Antibody Fv variants against a Rhizophagus ankyrin repeat protein

The target is an ankyrin repeat protein from Rhizophagus, possibly a single domain of it: MSSLTKYVRKGDLSSLRNYLTTIPIEEARKIINTPDIHGDTLIHFAARSHKKNILSFLIEDMGGNAMAVNIHGNFTL

The starting Fv, with heavy (HC) and light (LC) chains each numbered sequentially, is: VH: EVQLVESGGGLVQPGGSLRLSCAASGFTISSYAMHWVRQAPGKGLEWVASINVSEGSTYYADSVKGRFTISADTSKNTAYLQMNSLRAEDTAVYYCARELRGGGGYFTGAFDYWGQGTLVTVSS VL: DIQMTQSPSSLSASVGDRVTITCRASQDTISLKAWYQQKPGKAPKLLIYSTRFLQSGVPSRFSGSRSGTDFTLTISSLQPEDFATYYCQQLDLYTMISTFGQGTKVEIK

A model of the two together, with the target as the first chain:
Amino acid sequence: MSSLTKYVRKGDLSSLRNYLTTIPIEEARKIINTPDIHGDTLIHFAARSHKKNILSFLIEDMGGNAMAVNIHGNFTL
Amino acid sequence: EVQLVESGGGLVQPGGSLRLSCAASGFTISSYAMHWVRQAPGKGLEWVASINVSEGSTYYADSVKGRFTISADTSKNTAYLQMNSLRAEDTAVYYCARELRGGGGYFTGAFDYWGQGTLVTVSS
Amino acid sequence: DIQMTQSPSSLSASVGDRVTITCRASQDTISLKAWYQQKPGKAPKLLIYSTRFLQSGVPSRFSGSRSGTDFTLTISSLQPEDFATYYCQQLDLYTMISTFGQGTKVEIK
Repeated sequence: MSSLTKYVRKGDLSSLRNYLTTIPIEEARKIINTPDIHGDTLIHFAARSHKKNILSFLIEDMGGNAMAVNIHGNFTL
Repeated sequence: EVQLVESGGGLVQPGGSLRLSCAASGFTISSYAMHWVRQAPGKGLEWVASINVSEGSTYYADSVKGRFTISADTSKNTAYLQMNSLRAEDTAVYYCARELRGGGGYFTGAFDYWGQGTLVTVSS
Repeated sequence: DIQMTQSPSSLSASVGDRVTITCRASQDTISLKAWYQQKPGKAPKLLIYSTRFLQSGVPSRFSGSRSGTDFTLTISSLQPEDFATYYCQQLDLYTMISTFGQGTKVEIK
């Protein structure tokens, strides 16, 4: 988690993609959608950090839950 | 067993109105988004409208906005499409579809169960 | 609205062939992608949702992928029951408007 959160904050899509695509897809989807102790998922960190390419990867390619960031009109906050 | 059964199709003149029904069984529509998708004879699929039944939010394709209204009656477990100001280009088979819920109950934008469709013919 | 352009519009193939169908979105947006199979006189059947996830009961010879605005359905070894028309579909998460591609007819050679 902390390594993946670091990749998200740095905008390091290559490292994030490499990690998540080398493990079983069901496990990757669980990691992406499981909140931390503060209720934050990787998608929250990507949205908060304004990393559009990472947000797109997590949602469009990896089955991330778009409802986590109020997708209906605003991905920036 | 999940089933969707459309009804209410038929022959109608241009400018007329028609109400389609989608009776659901094997699940409760209040937990889902419901969609209408149409297919003109010999043509491809065209999304028409959606309703998030629990929240009441509705969305429409530009081609039908202002003329069609999607609604749901949870007590009858049924979705509806009210079609007004019908045009020849509205002639199609109309399918009702349920949006698949992903793990944890979230959107997928994909339709896992479809009815068999009901034919609407708009002709003079 | 997002236009979804499929290619090819039709193809002829033999049993055992690898078949690839591509769908291109007209705009770069965040959207959920799906693929459907439809046989004459029947409702569409969901194959793939969220770009790459296989719907329950769908054979593993079907797969999906994305590269930018291009979305691909692949059938690794075509079977007799796979001769059908295929549609891509997207849901634009900013507008909640959905669109379909125009379809690709896969015919026996």

All structures and binding effects described here are predicted by computation, and none is measured.

The first variant combines LC I30->V in CDR-L1 with LC L93->D in CDR-L3, and it ranks far worse than the start. LC I30 lies against target L55, S56, I59, E60 and F75, while LC L93 touches target A66 and I71. The variant has no reliable pose, but shortening one hydrophobic side chain and charging the other plausibly costs nonpolar packing. The starting design remains the running best.

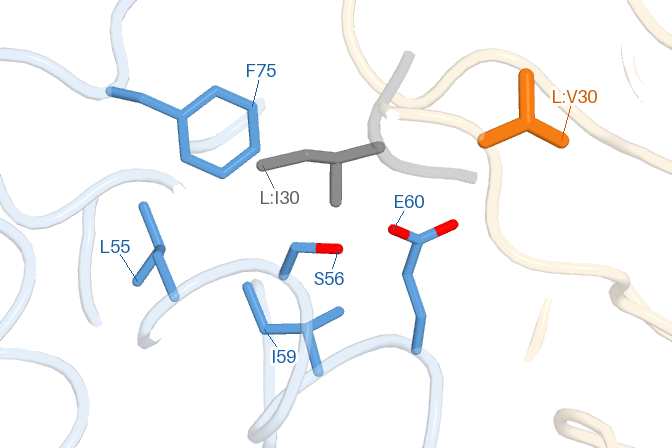
LC I30->V laid onto the earlier pose near target L55, I59 and F75, with the old side chain gray, the new one orange and target residues blue. These views use one predicted model apiece and draw its polar contacts as dashes; the description keeps to bonds found in a majority of the models.

With HC F107->W in CDR-H3, LC Y49->E in the framework and LC M96->R in CDR-L3, predicted affinity rises. LC Y49 only grazes target R29, whereas the glutamate forms a salt bridge with it, and LC S50 gains a hydrogen bond to the same arginine. The tryptophan keeps the phenylalanine's contact with target M67, neither residue at LC 96 has a steady partner, and LC Y94 loses target F75. The new charge pair is the likeliest explanation, though it is not isolated. All three replacements enter the running best.

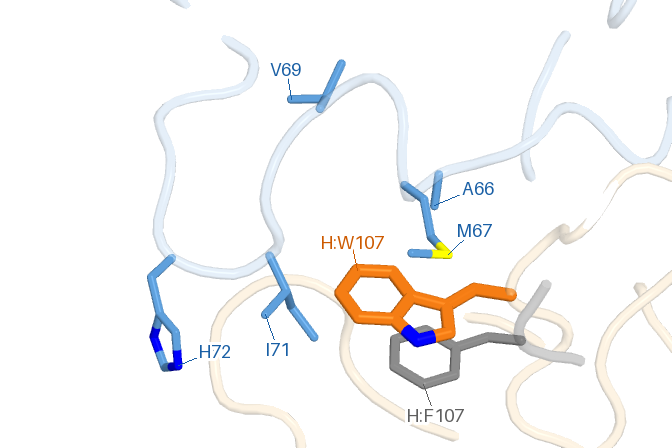
HC F107->W beside target A66, M67 and I71.

HC Y106->F in CDR-H3, LC S31->E in CDR-L1 and LC F53->Y in CDR-L2 together send computed binding sharply down. In the running best, HC Y106 rests on target R29, N33 and N65, the LC S31 backbone hydrogen-bonds to target E60, and LC F53 covers target I25, E26, R29, M62 and G63. No dependable pose emerges. A glutamate near target E60 could be repelled, but either hydroxyl change might also matter.

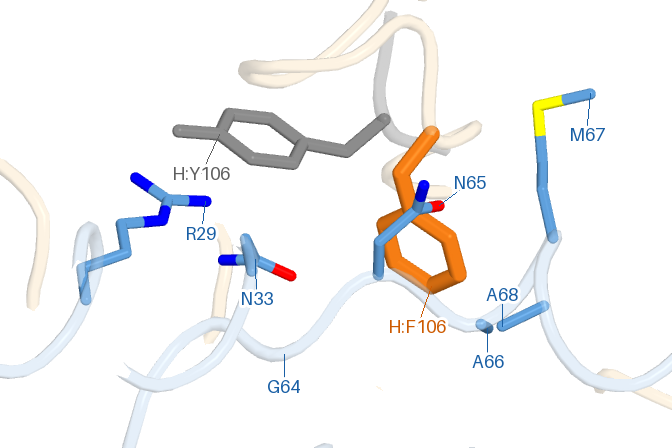
HC Y106->F laid onto the earlier pose near target R29, N33 and N65.

A variant with two CDR-H3 replacements, HC Y106->I and HC W107->Y, ranks better and becomes the running best. The isoleucine keeps target N33 and N65 while giving up target R29. The new tyrosine still lies on target M67 and adds a backbone hydrogen bond to target N65. Since that bond uses the main chain, I suspect the pair lets the loop settle more favorably.

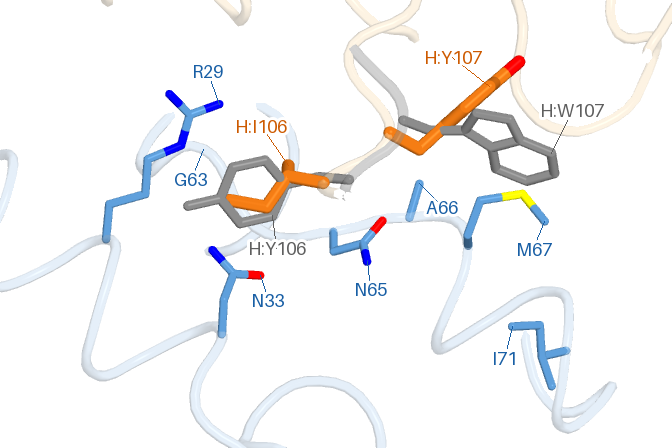
HC Y106->I and HC W107->Y with target N33, N65 and M67.

Predicted affinity rises with HC Y107->W and, in CDR-L3, LC L93->V, and both are carried forward. The restored tryptophan retains the backbone bond to target N65 and the contact with target M67, so that bond does not require tyrosine. LC L93 touches target I59 and A66 at this stage, and the smaller valine touches only A66. The contacts do not account for the gain.

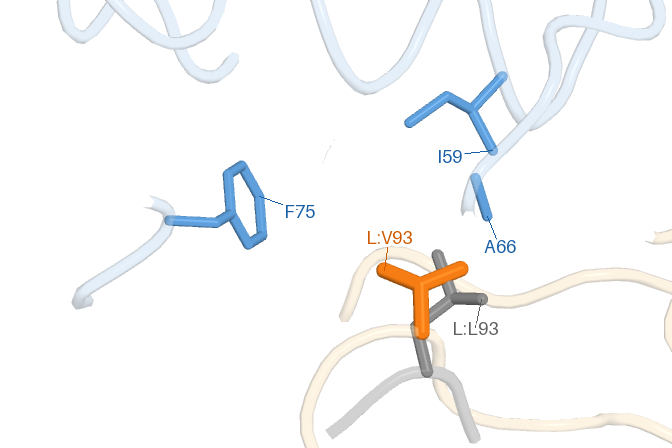
LC L93->V near target I59, A66 and F75.

LC R52->N in CDR-L2, paired with LC R96->H, ranks worse than the running best. Asparagine preserves the hydrogen bond to the target D61 backbone but loses the arginine's contact with target I25. LC R96 by now lies against target M67, as does the histidine. The lost packing suggests that arginine's long aliphatic stem is useful at LC 52, although removing two positive charges may also count.

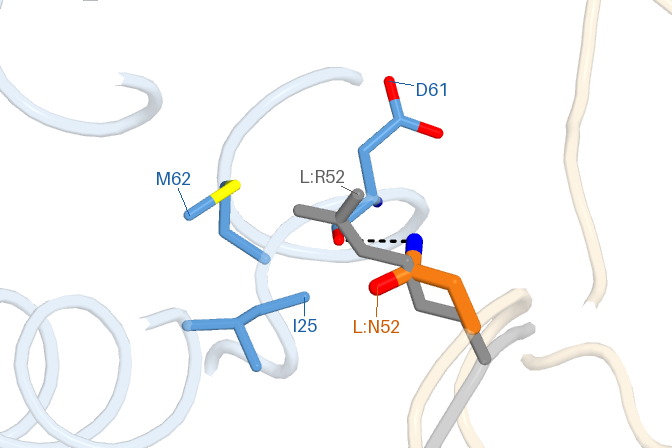
LC R52->N beside target I25, D61 and M62.

Computed binding goes down with HC G105->S in CDR-H3 and LC L32->R in CDR-L1. Serine, like glycine, hardly reaches target N65. Where the leucine brushes target I59, the arginine packs against it and hydrogen-bonds to the backbone of target I59 and G64. It also brings a positive charge close to target R29, and that repulsion may outweigh the new bonds.

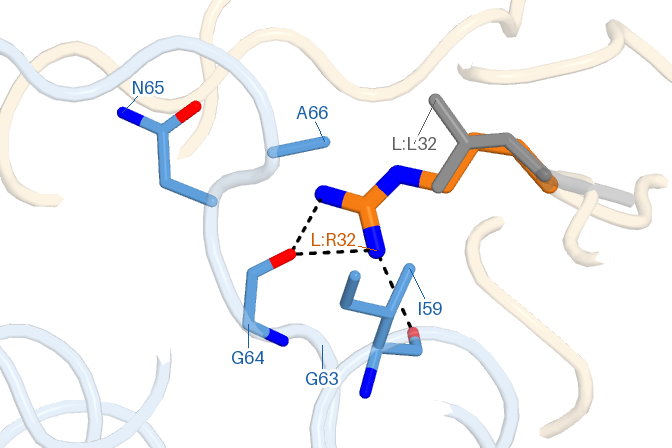
LC L32->R near target I59, G63 and G64.

The next variant carries HC W107->L and HC T108->K in CDR-H3 along with LC F53->I, and it ranks far worse. The leucine holds neither target N65 nor M67, and the isoleucine keeps only target I25 from the phenylalanine's broad footprint. The lysine bonds to the target G63 backbone but puts like charge near target R29, which the threonine merely skims. HC I106 loses a regained contact with that arginine, LC S31 loses target E60, and LC R52 loses target I25. Removing two aromatic surfaces while adding repulsion probably loosens the whole site.

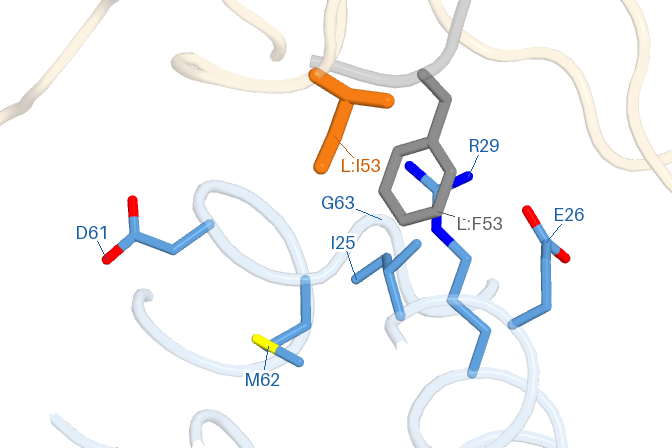
LC F53->I with target I25, E26, R29 and M62.

Putting LC S50->P into CDR-L2 and LC Y94->L into CDR-L3 makes predicted affinity fall steeply. Proline cannot supply the serine's hydrogen bond to target R29 and only grazes target G63, while leucine keeps the tyrosine's contact with target L77. The bonds from HC W107 to target N65 and from LC T51 to the target E60 backbone disappear, as does LC R52 packing on target I25. Proline's constrained backbone may be distorting CDR-L2.

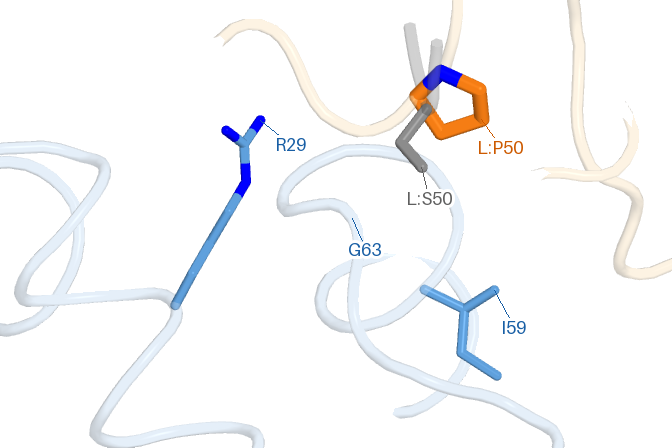
LC S50->P near target R29, I59 and G63.

HC G105->A, LC E49->M and LC S50->D also rank far worse as a set. In effect the salt bridge to target R29 moves: methionine loses it, and aspartate forms one in place of the serine's hydrogen bond, also touching target G63. Alanine stays marginal at target N65. LC D28 gains a backbone bond to target K52, but HC I106, HC W107 and LC R52 lose their holds on target R29, N65 and I25, respectively. Apparently, pairing with the arginine is not enough when the surrounding fit suffers.

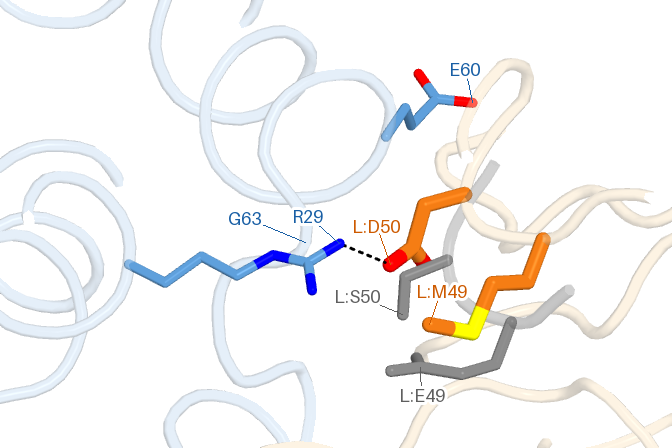
LC S50->D and LC E49->M with target R29, E60 and G63.

When HC E55->D in CDR-H2 joins LC I30->M and LC F53->H, computed binding drops a long way. The aspartate loses a faint contact with target M67, and methionine covers the same helical patch as isoleucine. Histidine keeps target I25 and bonds to the target D61 backbone, but abandons the phenylalanine's other partners. The pose shifts: HC G103 and I106 pick up target E26 and G63, while HC W107 lets go of target N65 and M67, and LC R52 of target I25. The smaller, more polar ring at LC 53 is a reasonable suspect.

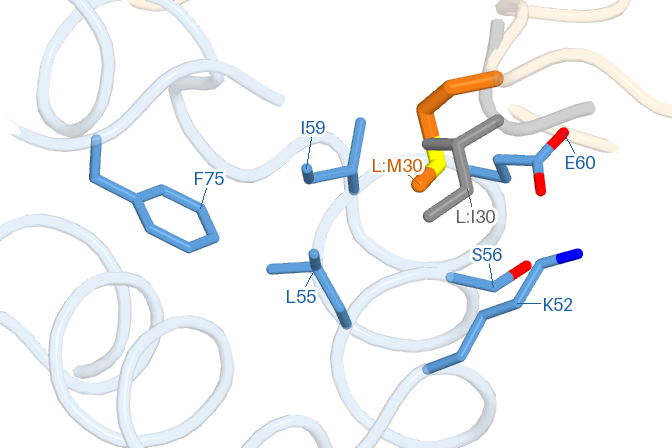
LC I30->M against target L55, S56, I59 and E60.

Combining HC W107->E with LC D28->G and LC S31->M in CDR-L1 lowers predicted affinity. The glutamate keeps both target N65 and M67, the methionine keeps the backbone bond to target E60, and glycine loses only a glancing contact with target K52. So little changes that the contacts leave the result unexplained, though glutamate is generally a poorer partner for methionine than an indole ring is.

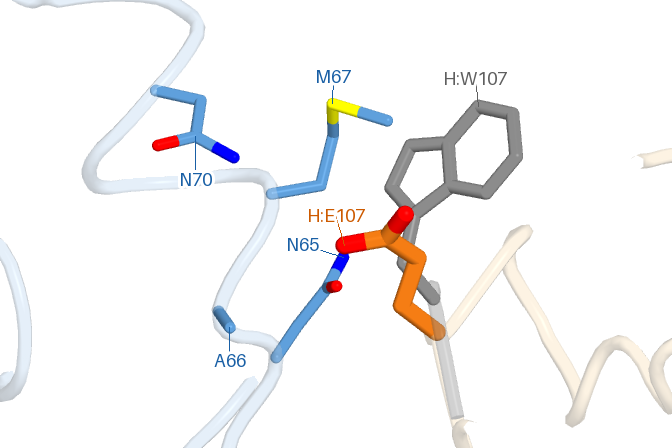
HC W107->E beside target N65, A66 and M67.

A variant bearing HC I106->S, LC V93->Y and LC R96->F ranks far worse. Serine gives up target R29, stays on target N65 and hydrogen-bonds to target N33 and the G63 backbone. Tyrosine reaches beyond target A66 to I59, I71 and the V69 backbone, and HC G103 also bonds to target N33. Phenylalanine, however, almost loses the arginine's contact with target M67. The new hydrogen bonds may simply replace bonds to water, without repaying the lost packing.

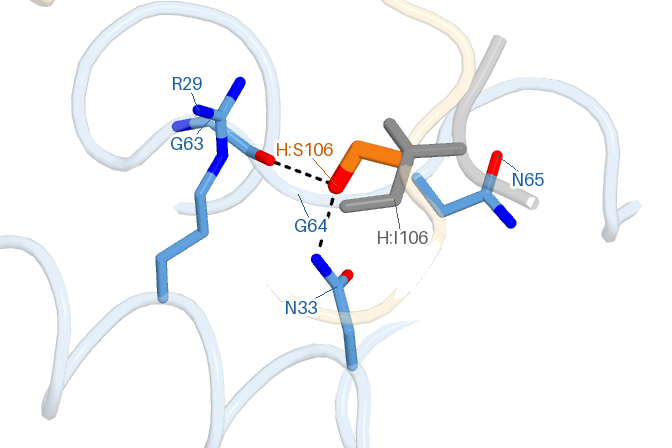
HC I106->S with target R29, N33, G63 and N65.

With LC L32->F and LC Y94->F, computed binding goes down. The ring at LC 32 turns a slight touch on target I59 into packing on I59 and A66, and the ring at LC 94 adds target F75 to L77. These gains do not explain the decline. Crowding or the missing tyrosine hydroxyl could be responsible.

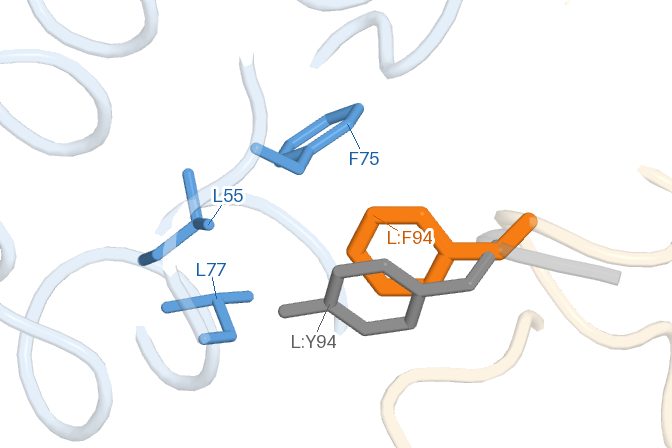
LC Y94->F near target L55, F75 and L77.

LC D28->Y together with LC R96->G ranks worse. The tyrosine trades a marginal contact with target K52 for hydrogen bonds to target S56 and E60, while glycine has no side chain to lay against target M67. I would infer that the lost packing, or added flexibility in CDR-L3, costs more than those bonds return.

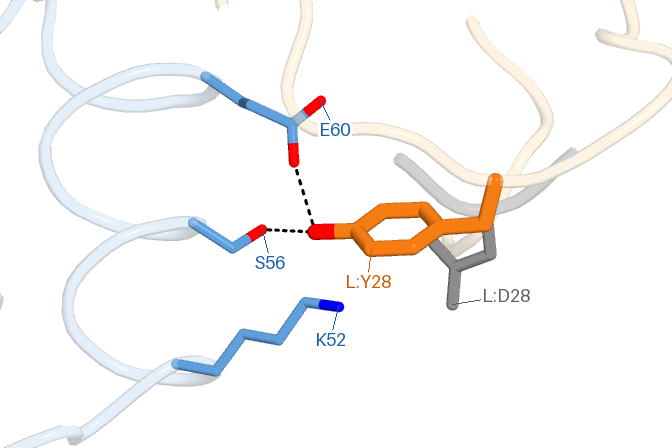
LC D28->Y with target K52, S56 and E60.

Predicted affinity falls sharply for HC I106->L plus LC S31->D. Leucine keeps target N65 but not R29 or N33, and the backbone bond to target N65 passes from HC W107 to HC G105, suggesting that the loop is sensitive to side-chain branching. The aspartate retains the backbone bond to target E60 but sets a negative charge beside it, a likely second penalty.

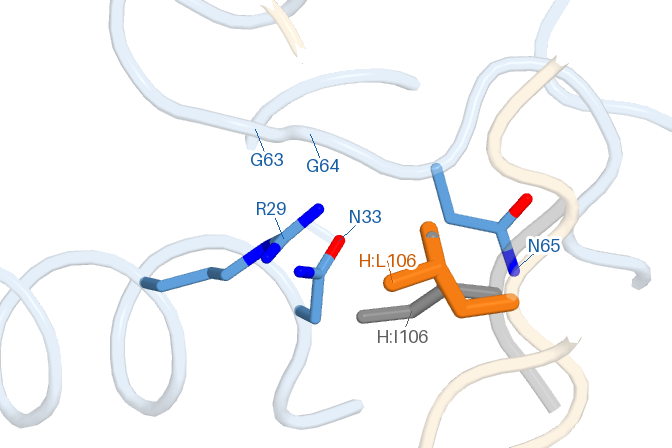
HC I106->L near target R29, N33 and N65.

Two returns to starting residues, HC I106->Y and LC E49->Y, rank far worse than the running best. HC Y106 touches target R29, G63 and N65 but not N33, and HC W107 loses its backbone bond. LC Y49 forfeits the salt bridge to target R29, and the LC S50 bond to it goes too, along with LC R52 packing on target I25. A new salt bridge and backbone bond from LC D28 to target K52 do not compensate. This supports the value of the two earlier replacements without separating them.

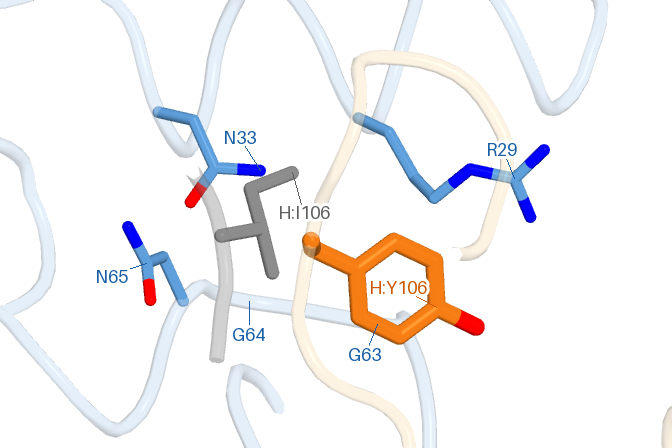
HC I106->Y with target R29, N33, G63 and N65.

Computed binding goes far down with LC T29->R in CDR-L1 and LC S50->R. The threonine only skims target E60, whereas the serine hydrogen-bonds to target R29. The variant cannot be placed with confidence, but a bulky positive side chain at LC 50 would be expected to crowd and repel the target's arginine.

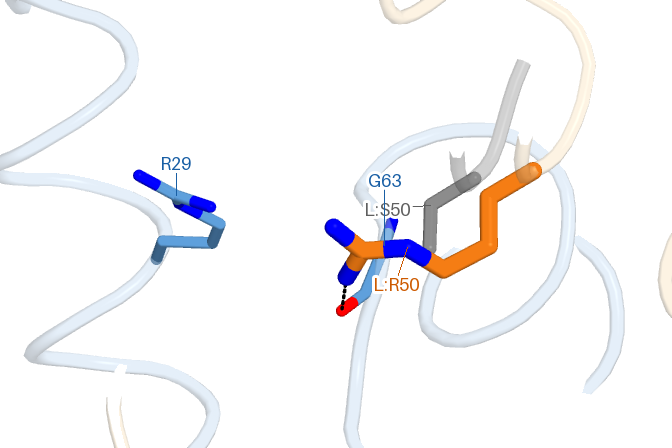
LC S50->R laid onto the earlier pose near target R29 and G63.

The best design overall is therefore the fifth variant, which ranks far better than the start and has a confidently predicted interface. It carries HC Y106->I, HC F107->W, LC Y49->E, LC L93->V and LC M96->R: VH: EVQLVESGGGLVQPGGSLRLSCAASGFTISSYAMHWVRQAPGKGLEWVASINVSEGSTYYADSVKGRFTISADTSKNTAYLQMNSLRAEDTAVYYCARELRGGGGIWTGAFDYWGQGTLVTVSS VL: DIQMTQSPSSLSASVGDRVTITCRASQDTISLKAWYQQKPGKAPKLLIESTRFLQSGVPSRFSGSRSGTDFTLTISSLQPEDFATYYCQQLDVYTRISTFGQGTKVEIK

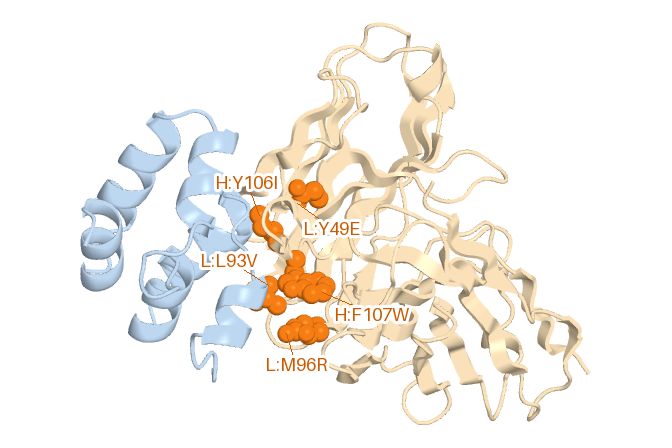
The whole final complex, with the target pale blue, the binder pale orange and side chains that differ from the start as orange spheres.

For this target, the predictions favor meeting its helical R29 with an acid at LC 49 and a small hydrogen-bonding serine at LC 50. Beside them, they favor phenylalanine at LC 53, spread from target I25 to G63, and a long arginine at LC 52. The acidic target pair E60 and D61 is held by salt bridges from LC K33 and framework LC R66 and by hydrogen bonds from LC S31, T51 and R52, although LC 33, 51 and 66 are never varied.

The remaining surface appears to want well-fitted packing: isoleucine at LC 30 against target L55 and I59, compact valine at LC 93 on target A66, and tyrosine at LC 94 on target L77. In CDR-H3, the predictions favor branched HC I106 and aromatic HC W107, with the latter's backbone bonded to the target loop at N65 and its ring sharing target M67 with LC R96.

They disfavor positive charge near target R29, acids at LC 31 beside target E60, proline at LC 50, smaller side chains at LC 53, and extra contacts bought at the expense of existing packing. Because every variant changes several residues, these preferences are inferences from combinations.